The target was a bacterial DUF3820 family protein, with this sequence: MQQPNPEILKELVIAQMPFGKYKGRILCDLPAYYLEWFAAKGFPEGKLGMQLATLYEIKTNGLGEILEGLKKLR

Its site was largely helical, taking in I8, L9, M50 to I58 and E65 to L70, along with the N-terminus and the loops around F43 and L63.

The binder started as this antibody Fv: VH: QVQLQESGPGLVKPSETLSLTCTVSGFSISGKFWHWVRQAPGKGLEWLGVIQNSKYKRYNTPFTSRLTISVDTSKNQFSLKLSSVTAADTAVYYCARQLKMALEHWGQGTLVTVSS VL: EIVLTQSPDFQSVTPKEKVTITCRASQSILKLLHWYQQKPDQSPKLLIKHAKTLQSGIPSRFSGSGSGTDFTLTINSLEAEDAATYYCQQALLQYVTFGQGTKLEIK

A model of the two together, with the target as the first chain:
């Protein structure tokens, strides 16, 4: 049996933004500049903040291949 | 060049609060992820928590009831408070900066001893 | 919570030998695994990030490999100065865990 992917990582490519300018958009499809805005203002508490901070690090540090791998598992 | 320096009392009595400050120089702390890590004598590294811009915090699960991490942007510092300490909290305490999801910059560490 | 388990806990090694240290994650962390070296009375030093990327100033005898759950740090021709404790670390979702450490000593 293949090693399972973490469920929280899979949510980056299926979960939707719950509020704001991009409400309803899949989290991994949020634009980098919007994530940068959160970084400057502070990420929200809780699970959403963890997800946005992870995506921010991925998108601003050239790690996009990670998301492409996760998308193939949906 | 980014430098981090831990400061605070080296001796804390049992049941009191351990309080440390990390002073960051060479770079603004705003918008970055700042960590506390400790190491008991002869033991491995133990992550305590992270803070980003006051609002975003995560604590290692065993410490959620005792640990507070905070930021003072006017002093370019972030801080640790650990309440109700015991001898098990004796350790070298490090502050660290996250870059590209790794802890790239570390302070030199400060030993805190919990003893009567 | 993601647990990182290193192997071995301790190894006594002869200079010039090849050393392999492993780190196993309890669930996939993709390639987001980092390696640190810590010498006595010193802060940890980042050696490798993202499984394979060697940090500036680190000798080329150090290398990393793996993805998913199984990762390896290799020291290709051990030198005396490499006697240290080595830790793997992950920070997925901004929640950090370290492996328990692998201590290398020189024979």
């Amino acid at each position: 049996m293949q090693q399972p992917n973490p469920e929280i990582l899979k949510e980056l490519v299926i979960a939707q933004m719950p509020f704001g300018k991009y409400k309803g958009r899949i989290l991994c499809d949020l634009p980098a500049y919007y994530l940068e805005w959160f970084a400057a203002k502070g990420f929200p508490e809780g699970k959403l903040g963890m997800q946005l901070a992870t995506l921010y690090e991925i998108k601003t540090n050239g790690l996009g291949e990670i998301l492409e791998g996760l998308k193939k598992l949906r | 060049q980014v430098q981090l320096q831990e400061s605070g009392p080296g001796l804390v009595k049992p049941s009191e609060t351990l309080s440390l400050t990390c002073t960051v120089s060479g770079f603004s702390i705003s918008g970055k992820f700042w960590h506390w890590v400790r190491q008991a004598p002869g033991k491995g590294l133990e992550w305590l928590g992270v803070i980003q811009n006051s609002k975003y915090k995560r604590y290692n699960t065993p410490f959620t009831s005792r640990l507070t991490i905070s930021v003072d942007t006017s002093k370019n510092q972030f801080s640790l408070k650990l309440s109700s300490v015991t001898a098990a909290d004796t350790a070298v305490y490090y502050c660290a900066r996250q870059l590209k999801m790794a802890l790239e910059h570390w302070g030199q560490g400060t030993l805190v001893t919990v003893s009567s | 919570e993601i647990v990182l388990t290193q192997s071995p806990d301790f190894q006594s090694v002869t200079p010039k030998e090849k050393v392999t240290i492993t780190c196993r994650a309890s669930q996939s962390i993709l390639k987001l695994l980092h390696w640190y070296q810590q010498k006595p009375d010193q802060s940890p030093k980042l050696l490798i990030k993202h499984a394979k990327t060697l940090q500036s100033g680190i000798p080329s005898r150090f290398s990393g490999s793996g993805s998913g759950t199984d990762f390896t740090l290799t020291i290709n021709s051990l030198e005396a100065e490499d006697a240290a404790t080595y830790y793997c670390q992950q920070a997925l979702l901004q929640y950090v865990t370290f492996g328990q450490g692998t201590k290398l000593e020189i024979k």

Binder residues are marked HC (heavy chain) or LC (light chain) and numbered sequentially along each chain; unmarked residues are the target's. All structures and mutation effects came from computational prediction, not measurement. Each step was compared with the parent sequence, meaning the best design up to that point.

Step 1 combined HC R58->S, LC K31->A and LC L93->H, and ranked far lower. In the parent, HC R58 lay against M50, LC K31 formed a salt bridge with E65, and LC L93 sat among I8, M50 and T54. Histidine may have suited that greasy patch poorly, but the variant could not be placed reliably.

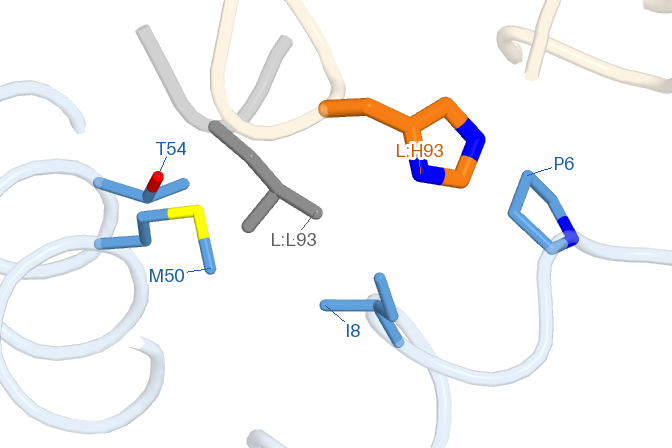
LC L93->H laid onto the parent's pose, with the old side chain gray, the new one orange, and target P6, I8, M50 and T54 blue. Throughout, dashed lines are the polar contacts of just the one model drawn; only those that persist from model to model count as bonds in the text.

In step 2, HC N53->F, LC L92->I and LC Q94->W were predicted to destabilize the complex. LC I92 still met L9, and LC W94 reached beyond A53 to M50 and E57. However, HC F53 gave up hydrogen bonds to the A39 and A40 backbone, and HC Q98 lost its bond to E57, perhaps outweighing the added packing.

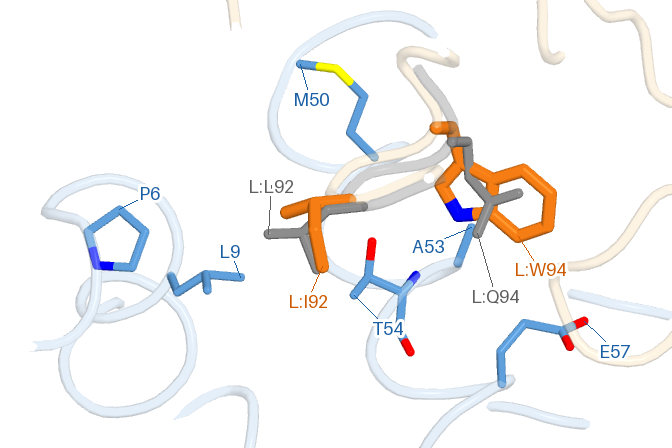
LC Q94->W and LC L92->I near L9, M50, A53 and E57.

With LC S28->N, LC L30->H and LC L32->R in step 3, predicted affinity fell sharply. These CDR-L1 positions had covered P6, L9, I66 and L70. No dependable pose emerged, though polar and charged groups were plausibly a poor match for so nonpolar a surface.

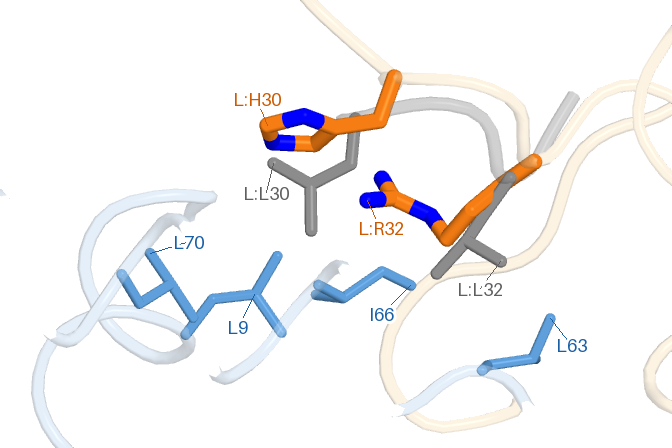
LC L30->H and LC L32->R with L9, L63, I66 and L70.

Step 4, LC I29->V, LC K31->L and LC Q55->E, ranked lower. None of the new residues held a steady target contact. The E65 salt bridge disappeared, as did hydrogen bonds from HC N53 to A40 and HC Q98 to E57, leaving the cause ambiguous.

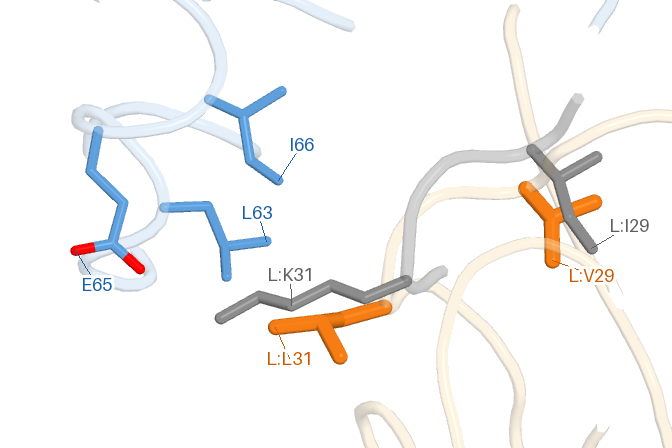
LC K31->L and LC I29->V with L63, E65 and I66.

Step 5 introduced HC N53->T, HC M101->R and LC L32->F, and predicted binding was much weaker. HC M101 had rested on E57 and bonded to it through its backbone, HC N53 had bonded to A39 and A40, and LC L32 had touched I66. Without a trustworthy pose, the damage could not be traced.

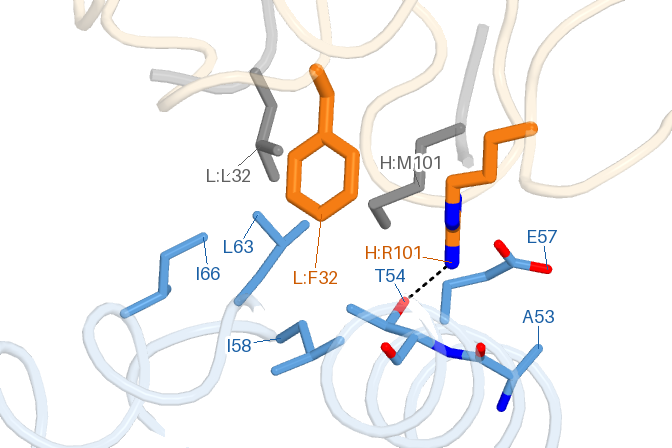
HC M101->R and LC L32->F near T54, E57, I58, L63 and I66.

HC N53->Y, HC K55->E and HC R58->H, in step 6, ranked far lower. All lay in CDR-H2, which faced A39 to E45 and M50. The new geometry was uncertain, but a glutamate where lysine had grazed E45 may have brought repulsion.

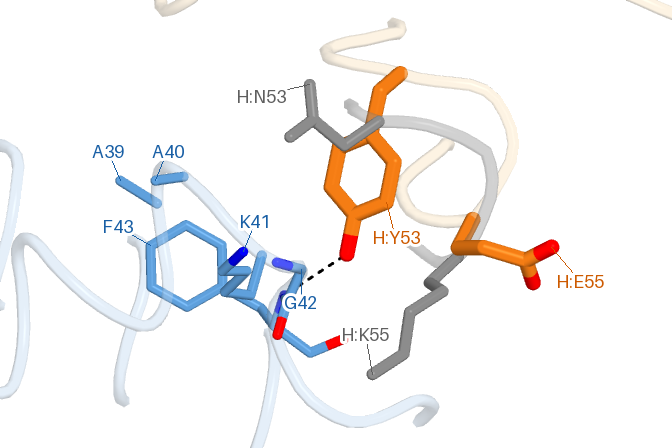
HC N53->Y and HC K55->E beside A39 through F43.

Step 7 made LC K31->N, LC L92->F and LC L93->H, giving an expected weaker binder. LC N31 hydrogen-bonded to E65 in place of the salt bridge, and LC F92 touched P6 as well as L9. LC H93 met P4 instead of I8, M50 and T54, which suggested that a useful hydrophobic anchor had gone.

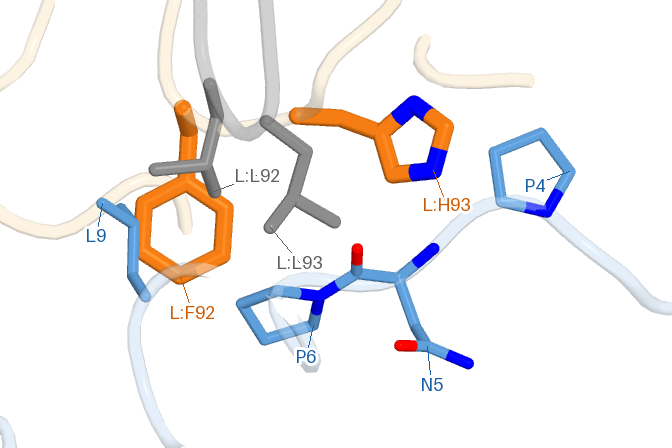
LC L93->H and LC L92->F near P4, P6 and L9, with the old binder laid onto the new pose.

In step 8, HC F33->V, HC Y56->V, HC M101->D and LC L93->F were predicted to destabilize the complex greatly, and the pose was unresolved. The valines removed rings that had covered F43, M50, A53 and their neighbours, while aspartate put negative charge at a position that had faced E57. Either could have hurt.

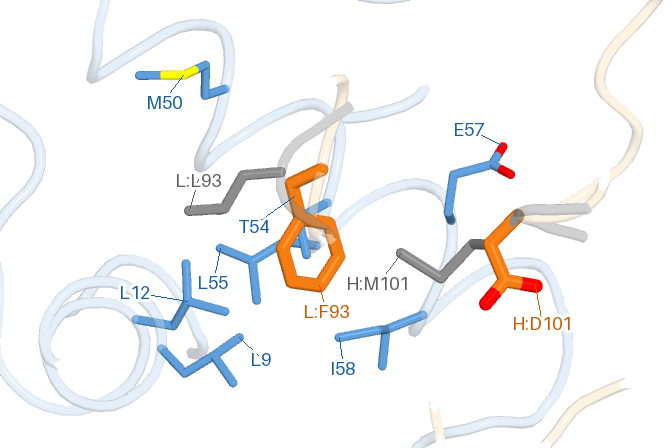
LC L93->F and HC M101->D laid onto the parent's pose, near L9, M50, T54 and E57.

Predicted affinity fell steeply in step 9, with HC Q52->V, LC L93->F and LC Q94->R. Valine could not make the side-chain hydrogen bonds that HC Q52 offered the A39 and F43 backbone, and both LC positions grew bulkier beside the M50 to T54 helix. Their new contacts could not be assigned.

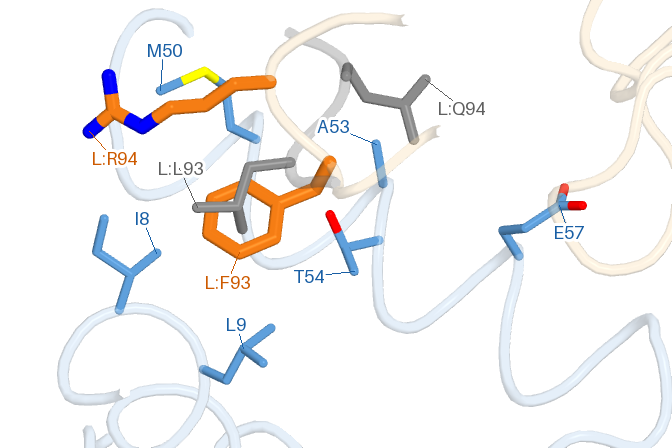
LC L93->F and LC Q94->R with I8, M50, A53, T54 and E57.

Step 10, LC K31->I, LC Q55->E and LC V96->P, ranked about level, so the starting design remained the parent sequence. None of the new residues steadily engaged the target. The E65 salt bridge thus appeared dispensable, and its loss alone probably did not explain step 4.

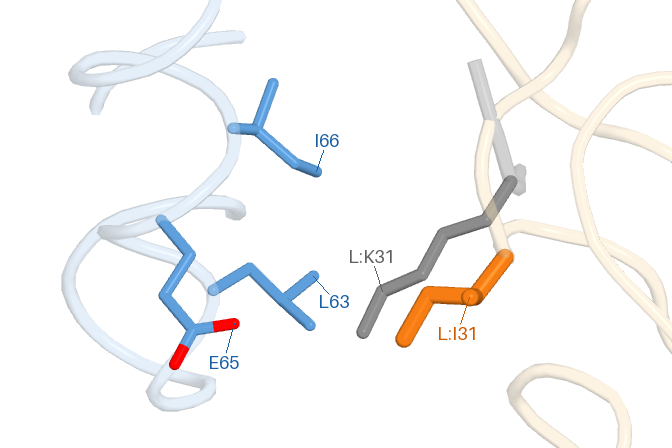
LC K31->I with L63, E65 and I66.

Step 11 brought HC K55->R, HC Y56->F and HC K100->A, which ranked higher and were carried forward. Where lysine had only brushed the loop, HC R55 lay along G42, F43 and P44 and bonded to the G42 backbone. HC F56 retained the tyrosine's packing, suggesting the hydroxyl was unnecessary. HC A100 kept N61 and added a backbone hydrogen bond to E57. Both new bonds may have helped.

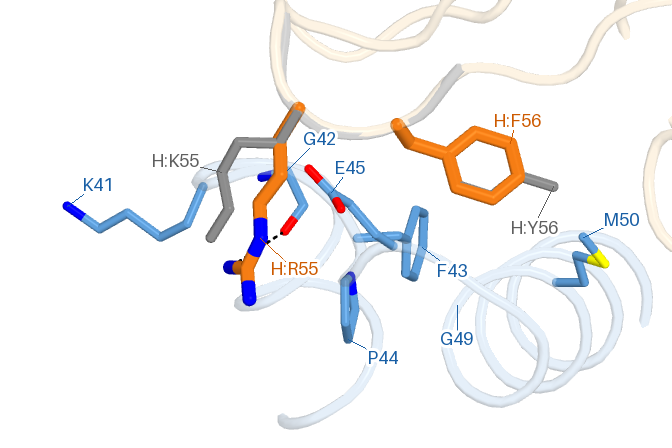
HC Y56->F and HC K55->R near G42, F43, P44, G49 and M50.

After HC R58->N, LC L30->F and LC K52->S in step 12, predicted affinity rose, and all three were kept. LC F30 met the same L9, I66 and L70 as leucine had, possibly filling that hydrophobic patch more fully. HC N58 largely let go of M50, and LC position 52 had no steady contact before or after.

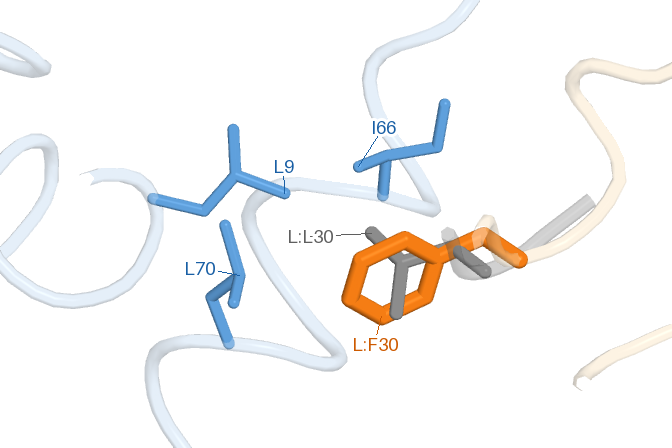
LC L30->F with L9, I66 and L70.

Step 13 paired HC L99->D with HC M101->F, was predicted to stabilize the complex, and became the parent sequence. HC F101 preserved methionine's contacts with T54 and E57, including the backbone bond, and extended to I58 and L63. That wider nonpolar coverage seemed the likelier cause, since HC position 99 only skimmed E57 either way.

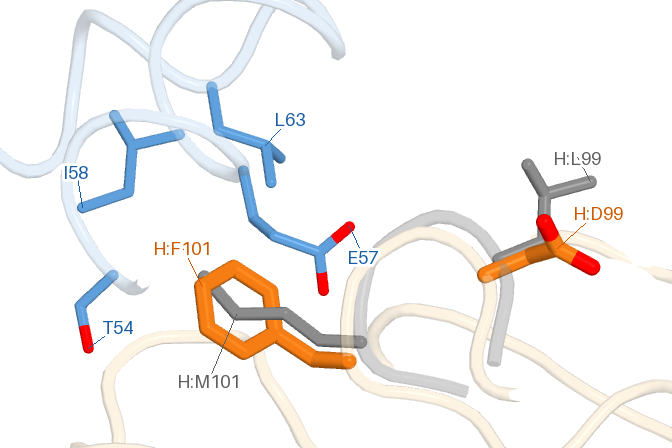
HC M101->F and HC L99->D near T54, E57, I58 and L63.

For step 14, LC S28->T, LC L32->Y and LC L93->F, predicted binding was far weaker. LC T28 stayed peripheral, and LC Y32 added a hydrogen bond to E65. LC F93 reached P4 and L12 but lost M50 and the backbone bond to T54, while LC L92 came off L9. The larger ring may have unsettled CDR-L3 despite the new contacts.

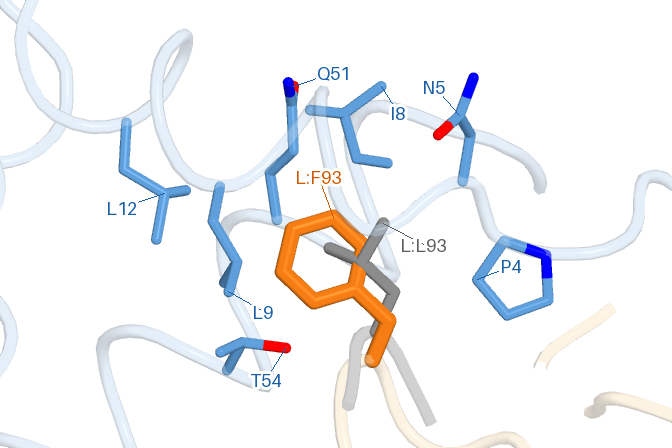
LC L93->F among P4, I8, L9, L12 and T54.

Step 15 combined the reversions HC R55->K and HC A100->K with LC Q94->M, and ranked lower. HC K100 kept alanine's contacts, and LC M94 added E57 to A53. HC K55 lost arginine's close fit against F43 and P44, a plausible source of the decline.

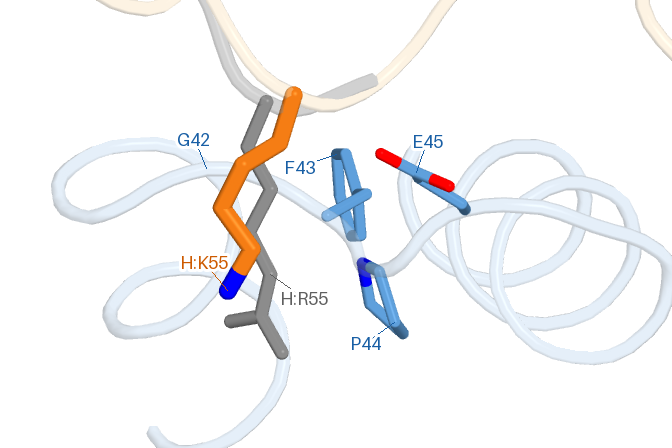
HC R55->K beside G42, F43, P44 and E45.

In step 16, HC A100->G and HC F101->I were expected to give a much weaker binder. Both backbone hydrogen bonds to E57 vanished, and HC I101 no longer reached T54, I58 or L63. A flexible glycine next to a beta-branched residue may have changed the shape of CDR-H3.

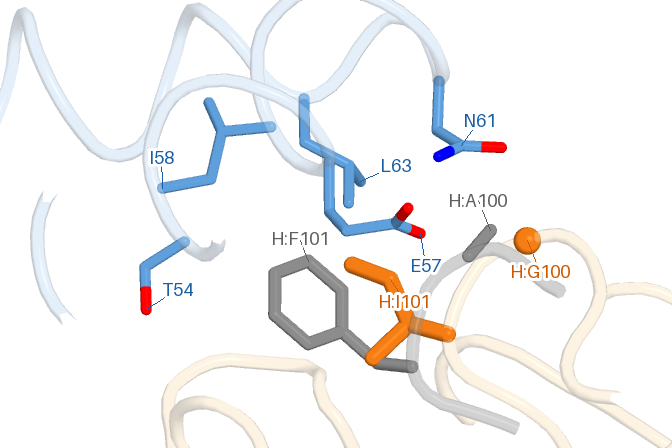
HC F101->I and HC A100->G with T54, E57, I58, N61 and L63.

Step 17 made HC N53->G, HC E104->D, LC A91->N and LC Q94->M; predicted binding was stronger, and the set was kept. LC M94 again spanned A53 and E57, while HC G53 gave up the bond to A40. HC D104 and LC N91 had no steady contacts, but framework residues HC T61 and LC E1 gained hydrogen bonds to Q3, hinting at a shifted fit. Since LC M94 also appeared in step 15, it could not simply take the credit.

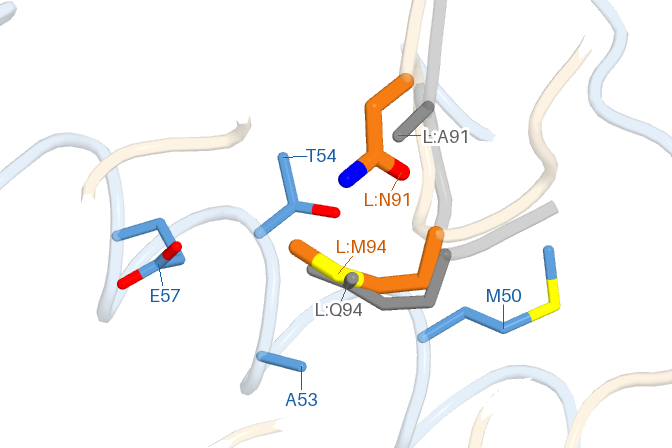
LC Q94->M and LC A91->N near M50, A53, T54 and E57.

With HC G31->D, LC H50->A, LC L92->F and LC Y95->M in step 18, predicted affinity fell. HC D31 remained marginal and LC F92 gained I66, but LC A50 lost L63. LC M95 held only P4, whereas tyrosine had also covered Q2 and bonded to Q3. Those losses probably outweighed the gain.

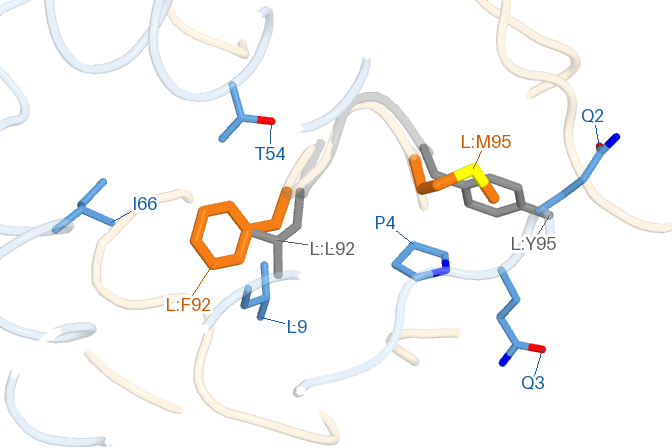
LC Y95->M and LC L92->F with Q2, Q3, P4, L9 and I66.

The best design overall came from step 17 and ranked far higher than the start, with a confidently predicted interface: VH: QVQLQESGPGLVKPSETLSLTCTVSGFSISGKFWHWVRQAPGKGLEWLGVIQGSRFKNYNTPFTSRLTISVDTSKNQFSLKLSSVTAADTAVYYCARQDAFALDHWGQGTLVTVSS VL: EIVLTQSPDFQSVTPKEKVTITCRASQSIFKLLHWYQQKPDQSPKLLIKHASTLQSGIPSRFSGSGSGTDFTLTINSLEAEDAATYYCQQNLLMYVTFGQGTKLEIK

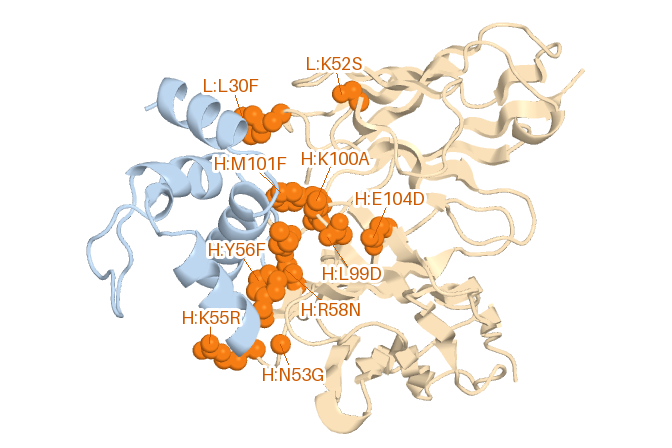
The final complex, with the target pale blue, the binder pale orange and side chains that differ from the start as orange spheres.

Overall, the predictions favored hydrogen bonds to E57, supplied by HC Q98 and the backbone of HC A100 and HC F101, surrounded by hydrophobic packing. Aromatic rings suited HC 101 against I58 and L63, HC 33 and HC 56 around F43, and LC 30 against I66 and L70. Glutamine at HC 52 and arginine at HC 55 bonded to the target backbone between A39 and F43. In CDR-L3, the favored pattern was leucine at LC 92 and LC 93 beside L9, methionine at LC 94, and tyrosine at LC 95 against the N-terminus.

The predictions disfavored histidine or phenylalanine at LC 93, bulky or charged replacements for LC L32, charged or beta-branched residues at HC 101, and shrinking the interface aromatics. Each of these came with other mutations, so they were trends rather than isolated effects.